# Minibinder design against a RelE/StbE family toxin

The target is a type II toxin-antitoxin system mRNA interferase toxin of the RelE/StbE family, from Alphaproteobacteria.

Target sequence: MAYKVFIPGRVQKQIDKLPRNVWLRVRSVIDQLEDNPRSNRAKKLSGLPDTWRIRAGDYRILYSIEDDKLIVLVIKIGHRREIYR

Starting binder sequence: MSLIEIIRERADGVLIDKEAGTAHIDLKKEGDFEVDVDLKVDGDILNVKVDVEYDGFNVAEKTFIAKTSEIEEVFDIAEKFFKKWKEIIESQ

Predicted structure:
Amino acid sequence: MAYKVFIPGRVQKQIDKLPRNVWLRVRSVIDQLEDNPRSNRAKKLSGLPDTWRIRAGDYRILYSIEDDKLIVLVIKIGHRREIYR
Amino acid sequence: MSLIEIIRERADGVLIDKEAGTAHIDLKKEGDFEVDVDLKVDGDILNVKVDVEYDGFNVAEKTFIAKTSEIEEVFDIAEKFFKKWKEIIESQ
């Protein structure tokens, strides 16, 4: 059963600014969330309510999962050194 | 230095929840290898989880208990664990 990944406009603008190789990696990781947002590649963050993290190289994608609606909401994307600021 | 100051000085990225008494620590990255440390504080006790990741996959983990006064040793343990698993995976 597939999830629909929702990317807010502000996050999509951040993705659009990424270098091409990072963009491709991020796109691939987002596609994987459609199939399994709770894979071995994902980590639930205890410091934020209902927030998950998945890596794309040096970048992190923070997202939430709404199982009742089969939605993954992308909250934030950023470099590993900046994402938690 | 306080516990929080030591964590921030040592780590590439830190997420602290003071109310929950937790910290998520992106400790080190070498190429596609990374090591994370997650702490839960309970009085003067640290509940520690160390995760080694390769290319986004969790490949090894280690859990243990330490004292809050031993935070530097916790990071040394995590880095030794990281070097061990990086060497194992690279030798394959």
């Amino acid at each position: 059963m597939a999830y629909k990944v929702f990317i807010p406009g502000r996050v999509q603008k951040q993705i659009d600014k990424l270098p091409r190789n990072v963009w491709l990696r991020v796109r691939s990781v987002i596609d994987q969330l459609e199939d399994n947002p709770r894979s071995n590649r994902a980590k639930k963050l205890s410091g934020l309510p209902d927030t998950w993290r998945i890596r794309a190289g040096d970048y992190r994608i923070l997202y939430s999962i709404e199982d009742d609606k089969l939605i993954v909401l992308v909250i934030k994307i950023g470099h590993r050194r900046e994402i938690y600021r | 230095m306080s516990l929080i100051e030591i964590i921030r000085e040592r780590a590439d990225g830190v997420l602290i929840d003071k109310e929950a008494g937790t910290a998520h620590i992106d400790l080190k990255k070498e190429g596609d290898f990374e090591v994370d440390v997650d702490l839960k504080v309970d009085g003067d006790i640290l509940n520690v989880k160390v995760d080694v990741e390769y290319d986004g996959f969790n490949v090894a983990e280690k859990t243990f208990i330490a004292k809050t006064s031993e935070i530097e040793e916790v990071f040394d343990i995590a880095e030794k664990f990281f070097k061990k698993w990086k060497e194992i995976i690279e030798s394959q």

The structures and effects on binding described here are a prediction model's presumably sensible guesses, and none has been measured.

## The contacts with target Gly47, Arg41 and Arg60

The first mutant combines Asp17Asn and Phe57Tyr. In the starting binder, Asp17 on the first strand rests against target Gly47, and Phe57 on the fifth lies against target Arg41. The pair comes out ahead in the prediction and becomes the current lead. Both contacts persist, and Asn17 adds a hydrogen bond to the Gly47 backbone. That bond may explain the gain, but neither mutation is tested alone.

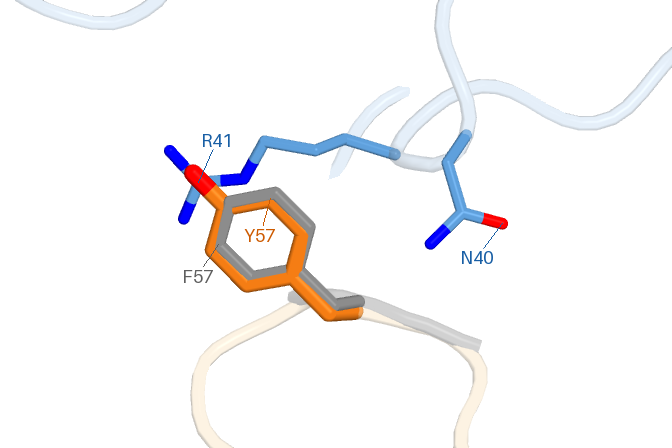
Phe57Tyr beside target Asn40 and Arg41, with the old side chain gray, the new one orange and target residues blue. Here and below, any dashes link polar atoms that lie close in one sampled model; the text goes by what most predictions agree on, which may be fewer bonds.

Asp26Glu lengthens a second-strand side chain that forms a salt bridge with target Arg60. It is expected to help and is carried forward. Glu26 keeps that bridge, adds one to target Arg53, and both touches and hydrogen-bonds to target Tyr84. The extra methylene probably brings these partners within reach, outweighing the loss of binder Glu34's bridge to target Arg80.

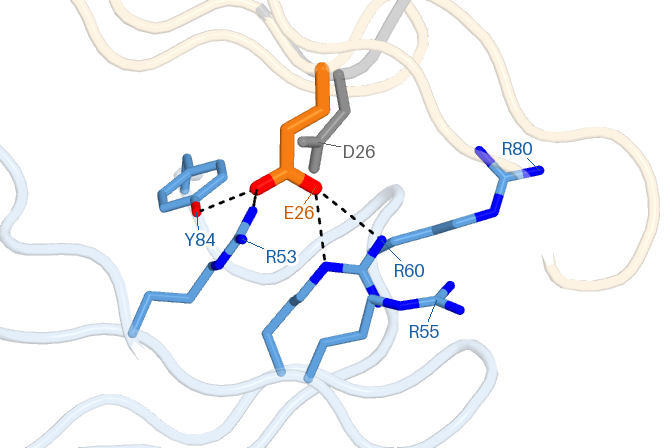
Asp26Glu with target Arg53, Arg55, Arg60, Arg80 and Tyr84.

## The binder's loops

Asp55Ala removes a loop carboxylate. Binder Asp55 pairs with target Arg25 and also makes a backbone hydrogen bond to target Arg41. The prediction puts this mutant behind the current lead. Ala55 only grazes Arg41, and a new hydrogen bond from binder Asn58 to the backbone of target Asn40 apparently cannot replace the lost contacts.

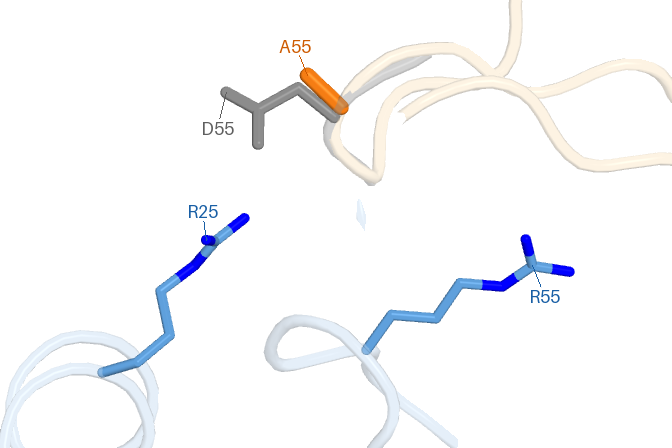
Asp55Ala with target Arg25 and Arg55.

Thr68Val replaces a hydroxyl with a methyl at a loop position that has no lasting contact with the target. Predicted binding is about the same, so the lead keeps threonine. Valine does not engage the target either, which probably explains the indifference.

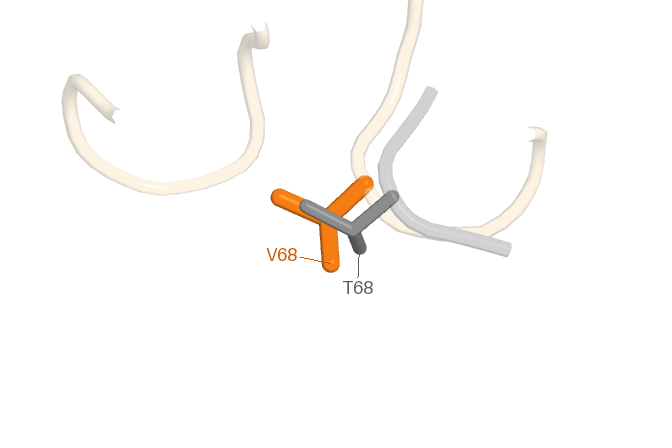
Thr68Val, with no target residue near enough to draw.

Gly56Asp adds an acid where the binder's loop only brushes target Asn40, Arg41 and Arg55. The mutation is expected to hurt, and glycine stays. Asp56 bridges to target Arg25 and Arg55, leans on the latter and hydrogen-bonds to the backbone of target Gly57, but binder Asp55 loses its backbone bond to Arg41. Glycine may allow a loop shape worth more than the added contacts.

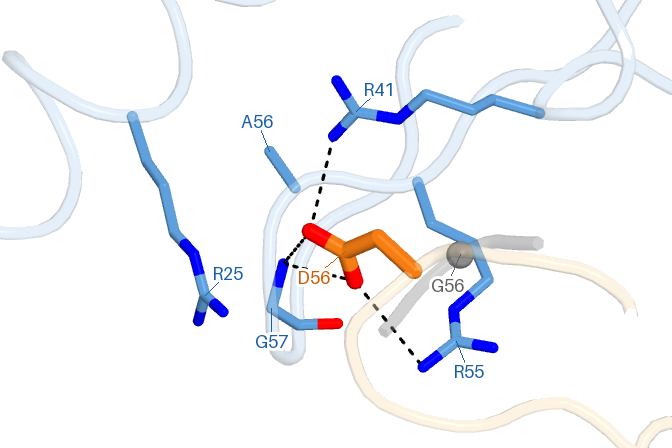
Gly56Asp with target Arg25, Arg41, Arg55 and Gly57.

## The binder's second and third strands

Glu26Arg reverses the charge of the residue that engages target Arg53, Arg60 and Tyr84. It falls far behind the current lead in the prediction. The binder can no longer be placed reliably on the target, so its contacts are unknown, though repulsion from the target's arginines is a likely cause.

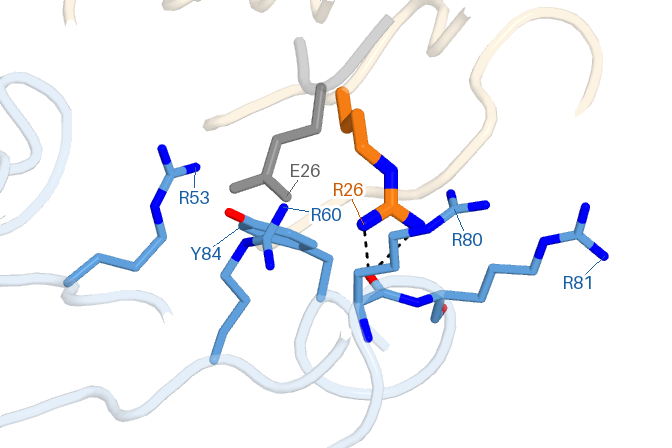
Glu26Arg with target Arg53, Arg60, Arg80, Arg81 and Tyr84.

On the third strand, Asp38Arg replaces a salt-bridge partner of target Lys43. This is expected to hurt greatly and is not kept. Arg38 sets a positive charge beside the lysine, presumably turning attraction into repulsion. Binder Glu53 picks up a bridge to Lys43, but binder Leu15, His24 and Lys29 lose their packing against target Gly47, Tyr84 and Asp58, respectively.

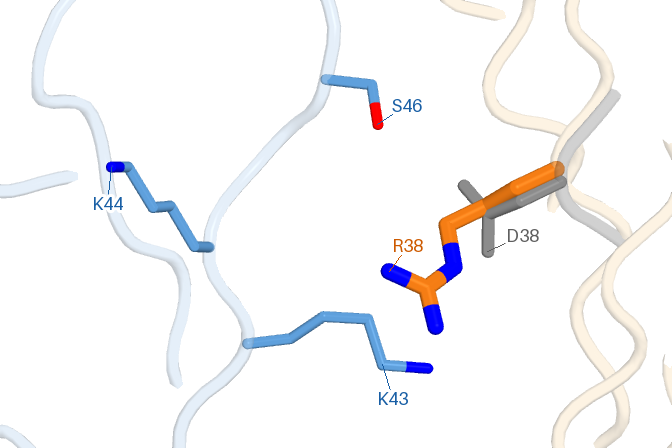
Asp38Arg with target Lys43, Lys44 and Ser46.

The next mutant joins Lys29Arg on the second strand with Val35Ala on the third. Lys29 lies against target Asp58 and Arg80 and pairs with the aspartate, while Val35 has no regular target partner. Together they come out behind in the prediction, and both are dropped. Arg29 retains the salt bridge and hydrogen-bonds to the backbone of target Gly57, but its charge sits near target Arg60 and Arg80. Ala35 remains out of contact. Either repulsion or a less stable binder strand could be responsible.

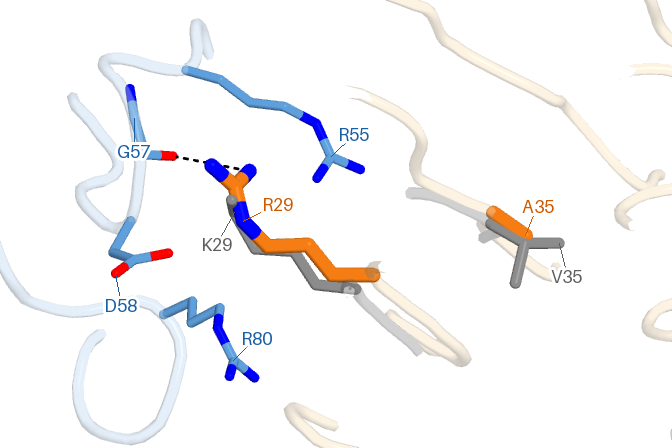
Lys29Arg and Val35Ala with target Arg55, Gly57, Asp58 and Arg80.

His24Ser takes away a second-strand ring that nestles against target Lys43, Leu45 and Tyr84. It is expected to hurt, so histidine remains. Serine only skims target Ser46, and binder Asp51 loses its bridge to Lys43. The ring's bulk probably fills this patch and may help position the lysine.

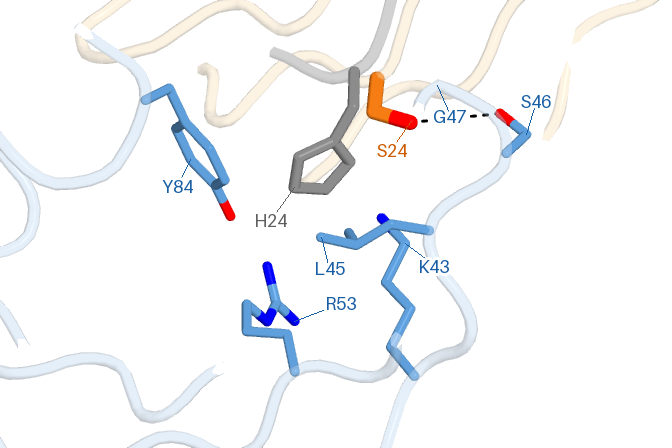
His24Ser with target Lys43, Leu45, Ser46 and Tyr84.

## The fifth strand, its adjoining loop and the contact with target Gly47

Glu61Ser changes a fifth-strand residue with no persistent target contact. The mutant comes out ahead in the prediction and becomes the current lead. Ser61 finds no target partner either, while binder Asp12 shifts its packing from target Arg80 to Arg81. The contacts offer no clear explanation for the gain.

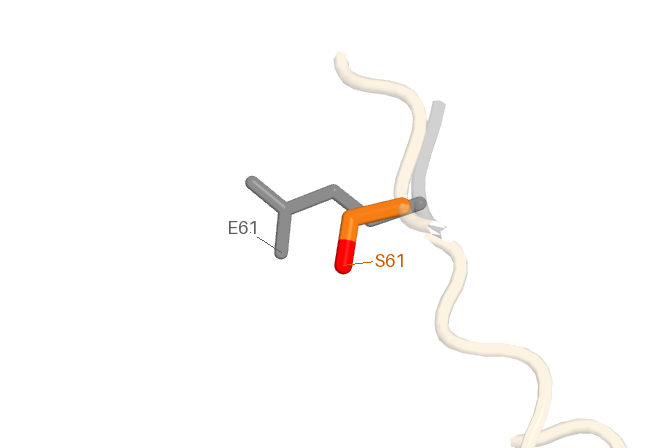
Glu61Ser, with no target residue near enough to draw.

Asn17Asp and Gly56Asp are then made together. Asn17 touches target Gly47 and hydrogen-bonds to its backbone, while Gly56 lightly meets target Asn40, Arg41 and Arg55. The combination is expected to hurt considerably and is set aside. Asp17 still touches Gly47 but loses the hydrogen bond. Asp56 pairs with target Arg25 and Arg41 and rests on Arg55. The setback exceeds that of Gly56Asp alone, hinting that the Asn17 amide matters, although the lead has changed in between.

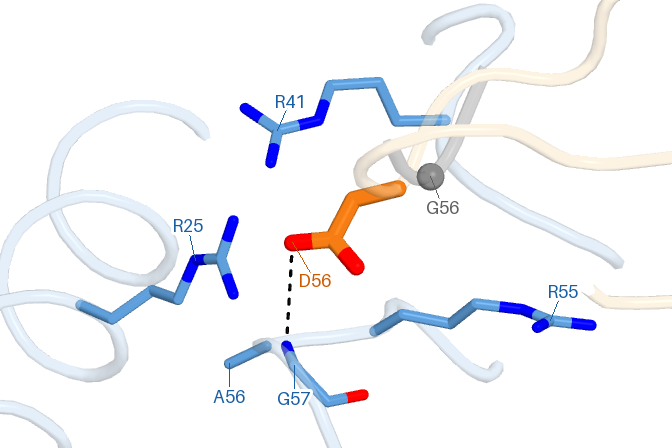
Gly56Asp in the double mutant, with target Arg25, Arg41, Arg55 and Gly57.

## Around target Lys43, Arg53 and Arg55

Glu53Asp shortens a fourth-strand acid that pairs with target Arg53 in the current lead. The prediction places it far ahead, and it takes over as lead. Binder Asp53 pairs with target Arg55 instead. The shorter side chain may hold its charge in a better position among the arginines, though the switch of partner hardly explains the size of the gain.

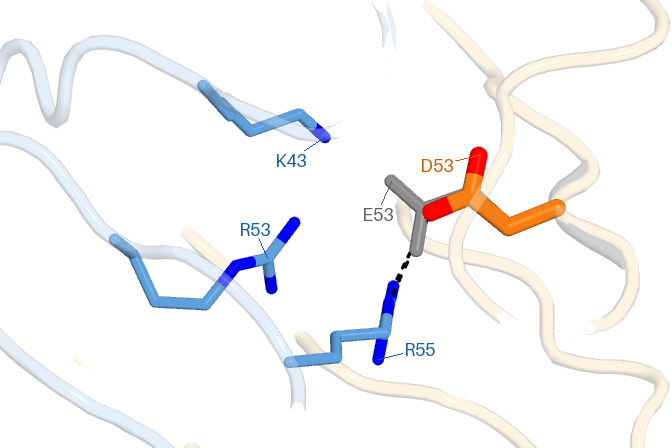
Glu53Asp with target Lys43, Arg53 and Arg55.

Thr22Tyr comes with Asp38Gln. Thr22, on the second strand, just reaches target Ser46 and Gly47, and Asp38 bridges to target Lys43. This mutant ends up behind in the prediction, leaving the lead unchanged. Tyr22 settles against target Leu45 and Gly47, while binder Leu15 and Asn17 lose their respective packing on those residues. Gln38 has only glancing contact with target Lys43 through Ser46. The cost could come from the missing charge, from tyrosine displacing its neighbors, or from both.

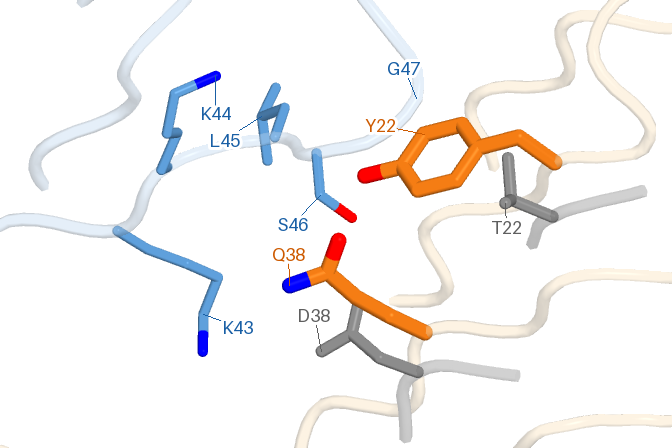
Thr22Tyr and Asp38Gln with target Lys43 through Gly47.

Asp53Asn swaps the acid that pairs with target Arg55 for an amide of similar size. It is expected to hurt, and the lead retains aspartate. Asn53 scarcely meets Arg55, and binder Asp36 and Asp51 lose their bridges to target Lys43. This position seems to need negative charge as well as short reach.

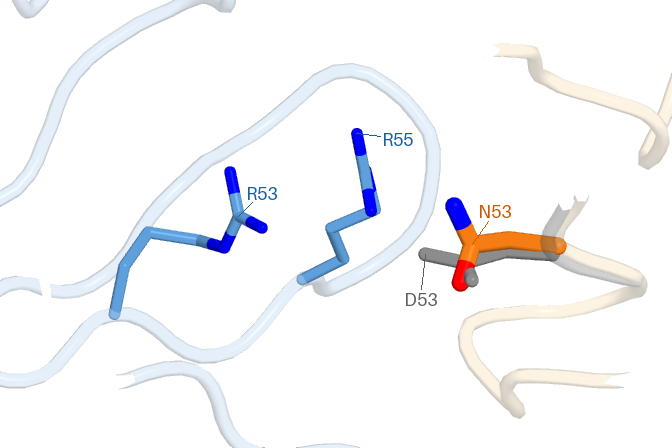
Asp53Asn with target Arg53 and Arg55.

## The acids facing target Arg25, Arg60 and Lys43

Asp55Lys puts a positive charge at the loop position that bridges to target Arg25 and makes a backbone bond to target Arg41. In the prediction it lands far behind the current lead. Lys55 loses these interactions and merely brushes Arg41. Alanine costs less here, which suggests that repulsion from Arg25 adds to the loss of attraction.

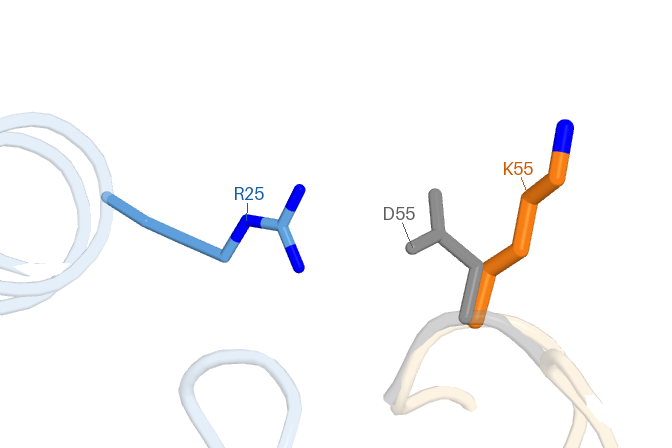
Asp55Lys with target Arg25.

Glu26Asn shortens and neutralizes a side chain that, in the current lead, pairs with target Arg53, Arg55 and Arg60 and hydrogen-bonds to target Tyr84. It is expected to hurt severely and is discarded. As with arginine here, no dependable arrangement of the complex emerges. Avoiding positive charge thus appears insufficient, and the arginine cluster probably needs a carboxylate.

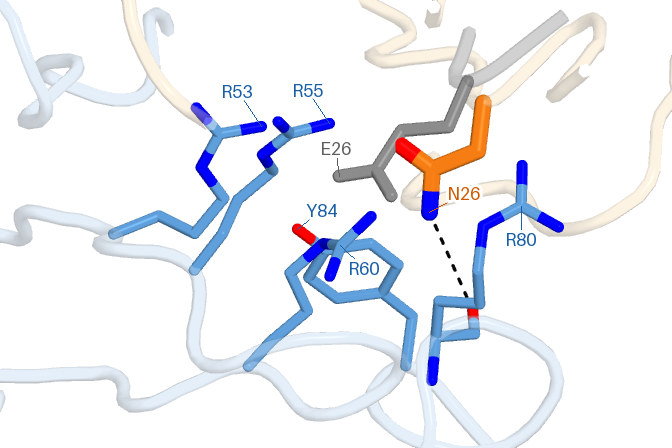
Glu26Asn with target Arg53, Arg55, Arg60, Arg80 and Tyr84.

Asp38Thr puts a small hydroxyl-bearing residue in place of the acid paired with target Lys43. It comes out far behind in the prediction, so aspartate stays. Thr38 hydrogen-bonds to Lys43, binder His24 gains a hydrogen bond to target Arg53, and binder Asp12 gains a bridge to target Arg80 while losing its packing on Arg81. These gains apparently cannot replace the charge pair, which every tested replacement of Asp38 gives up.

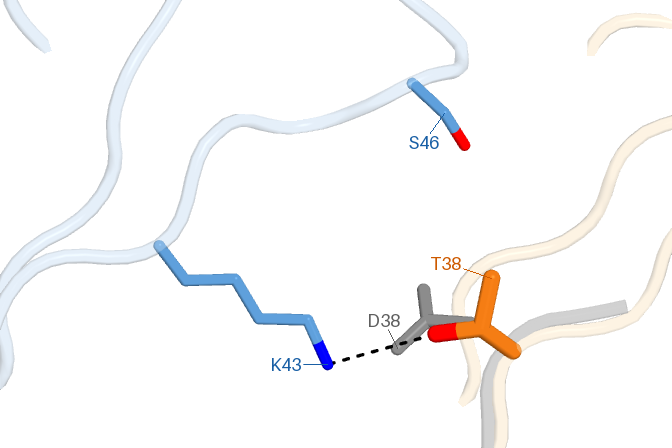
Asp38Thr with target Lys43 and Ser46.

## The whole interface

The best design overall carries Asp17Asn, Asp26Glu, Glu53Asp, Phe57Tyr and Glu61Ser. It comes out far ahead of the starting binder in the prediction, with a confidently modelled interface.

Final binder sequence: MSLIEIIRERADGVLINKEAGTAHIELKKEGDFEVDVDLKVDGDILNVKVDVDYDGYNVASKTFIAKTSEIEEVFDIAEKFFKKWKEIIESQ

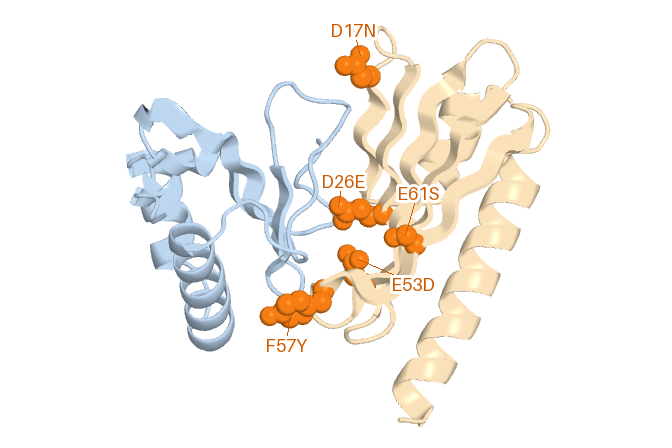
The final complex, with the target pale blue, the binder pale orange and side chains that differ from the start as orange spheres.

The predictions favor an acidic sheet matched to the target's basic surface in both charge and reach. Facing target Arg53, Arg55 and Arg60, they prefer the longer glutamate at binder position 26 and the shorter aspartate at 53. They also favor binder Asp38 opposite target Lys43 and binder Asp55 opposite target Arg25. Binder Asp12, Glu34, Asp36 and Asp51 supply further salt bridges but are untested.

Beside these charges, the predictions favor the binder's His24 ring, which shares target Leu45 and Tyr84 with the untested binder Leu15. Binder Asn17 at target Gly47 and binder Tyr57 at target Arg41 are supported as a pair, and binder Ser61 is preferred for unclear reasons.

They disfavor neutral or positive replacements for the acids at binder positions 26, 38 and 55, an amide at 53, and a small side chain at 24. Extra acid does not suit every site, however: at binder position 56, glycine is favored over an aspartate that makes new salt bridges.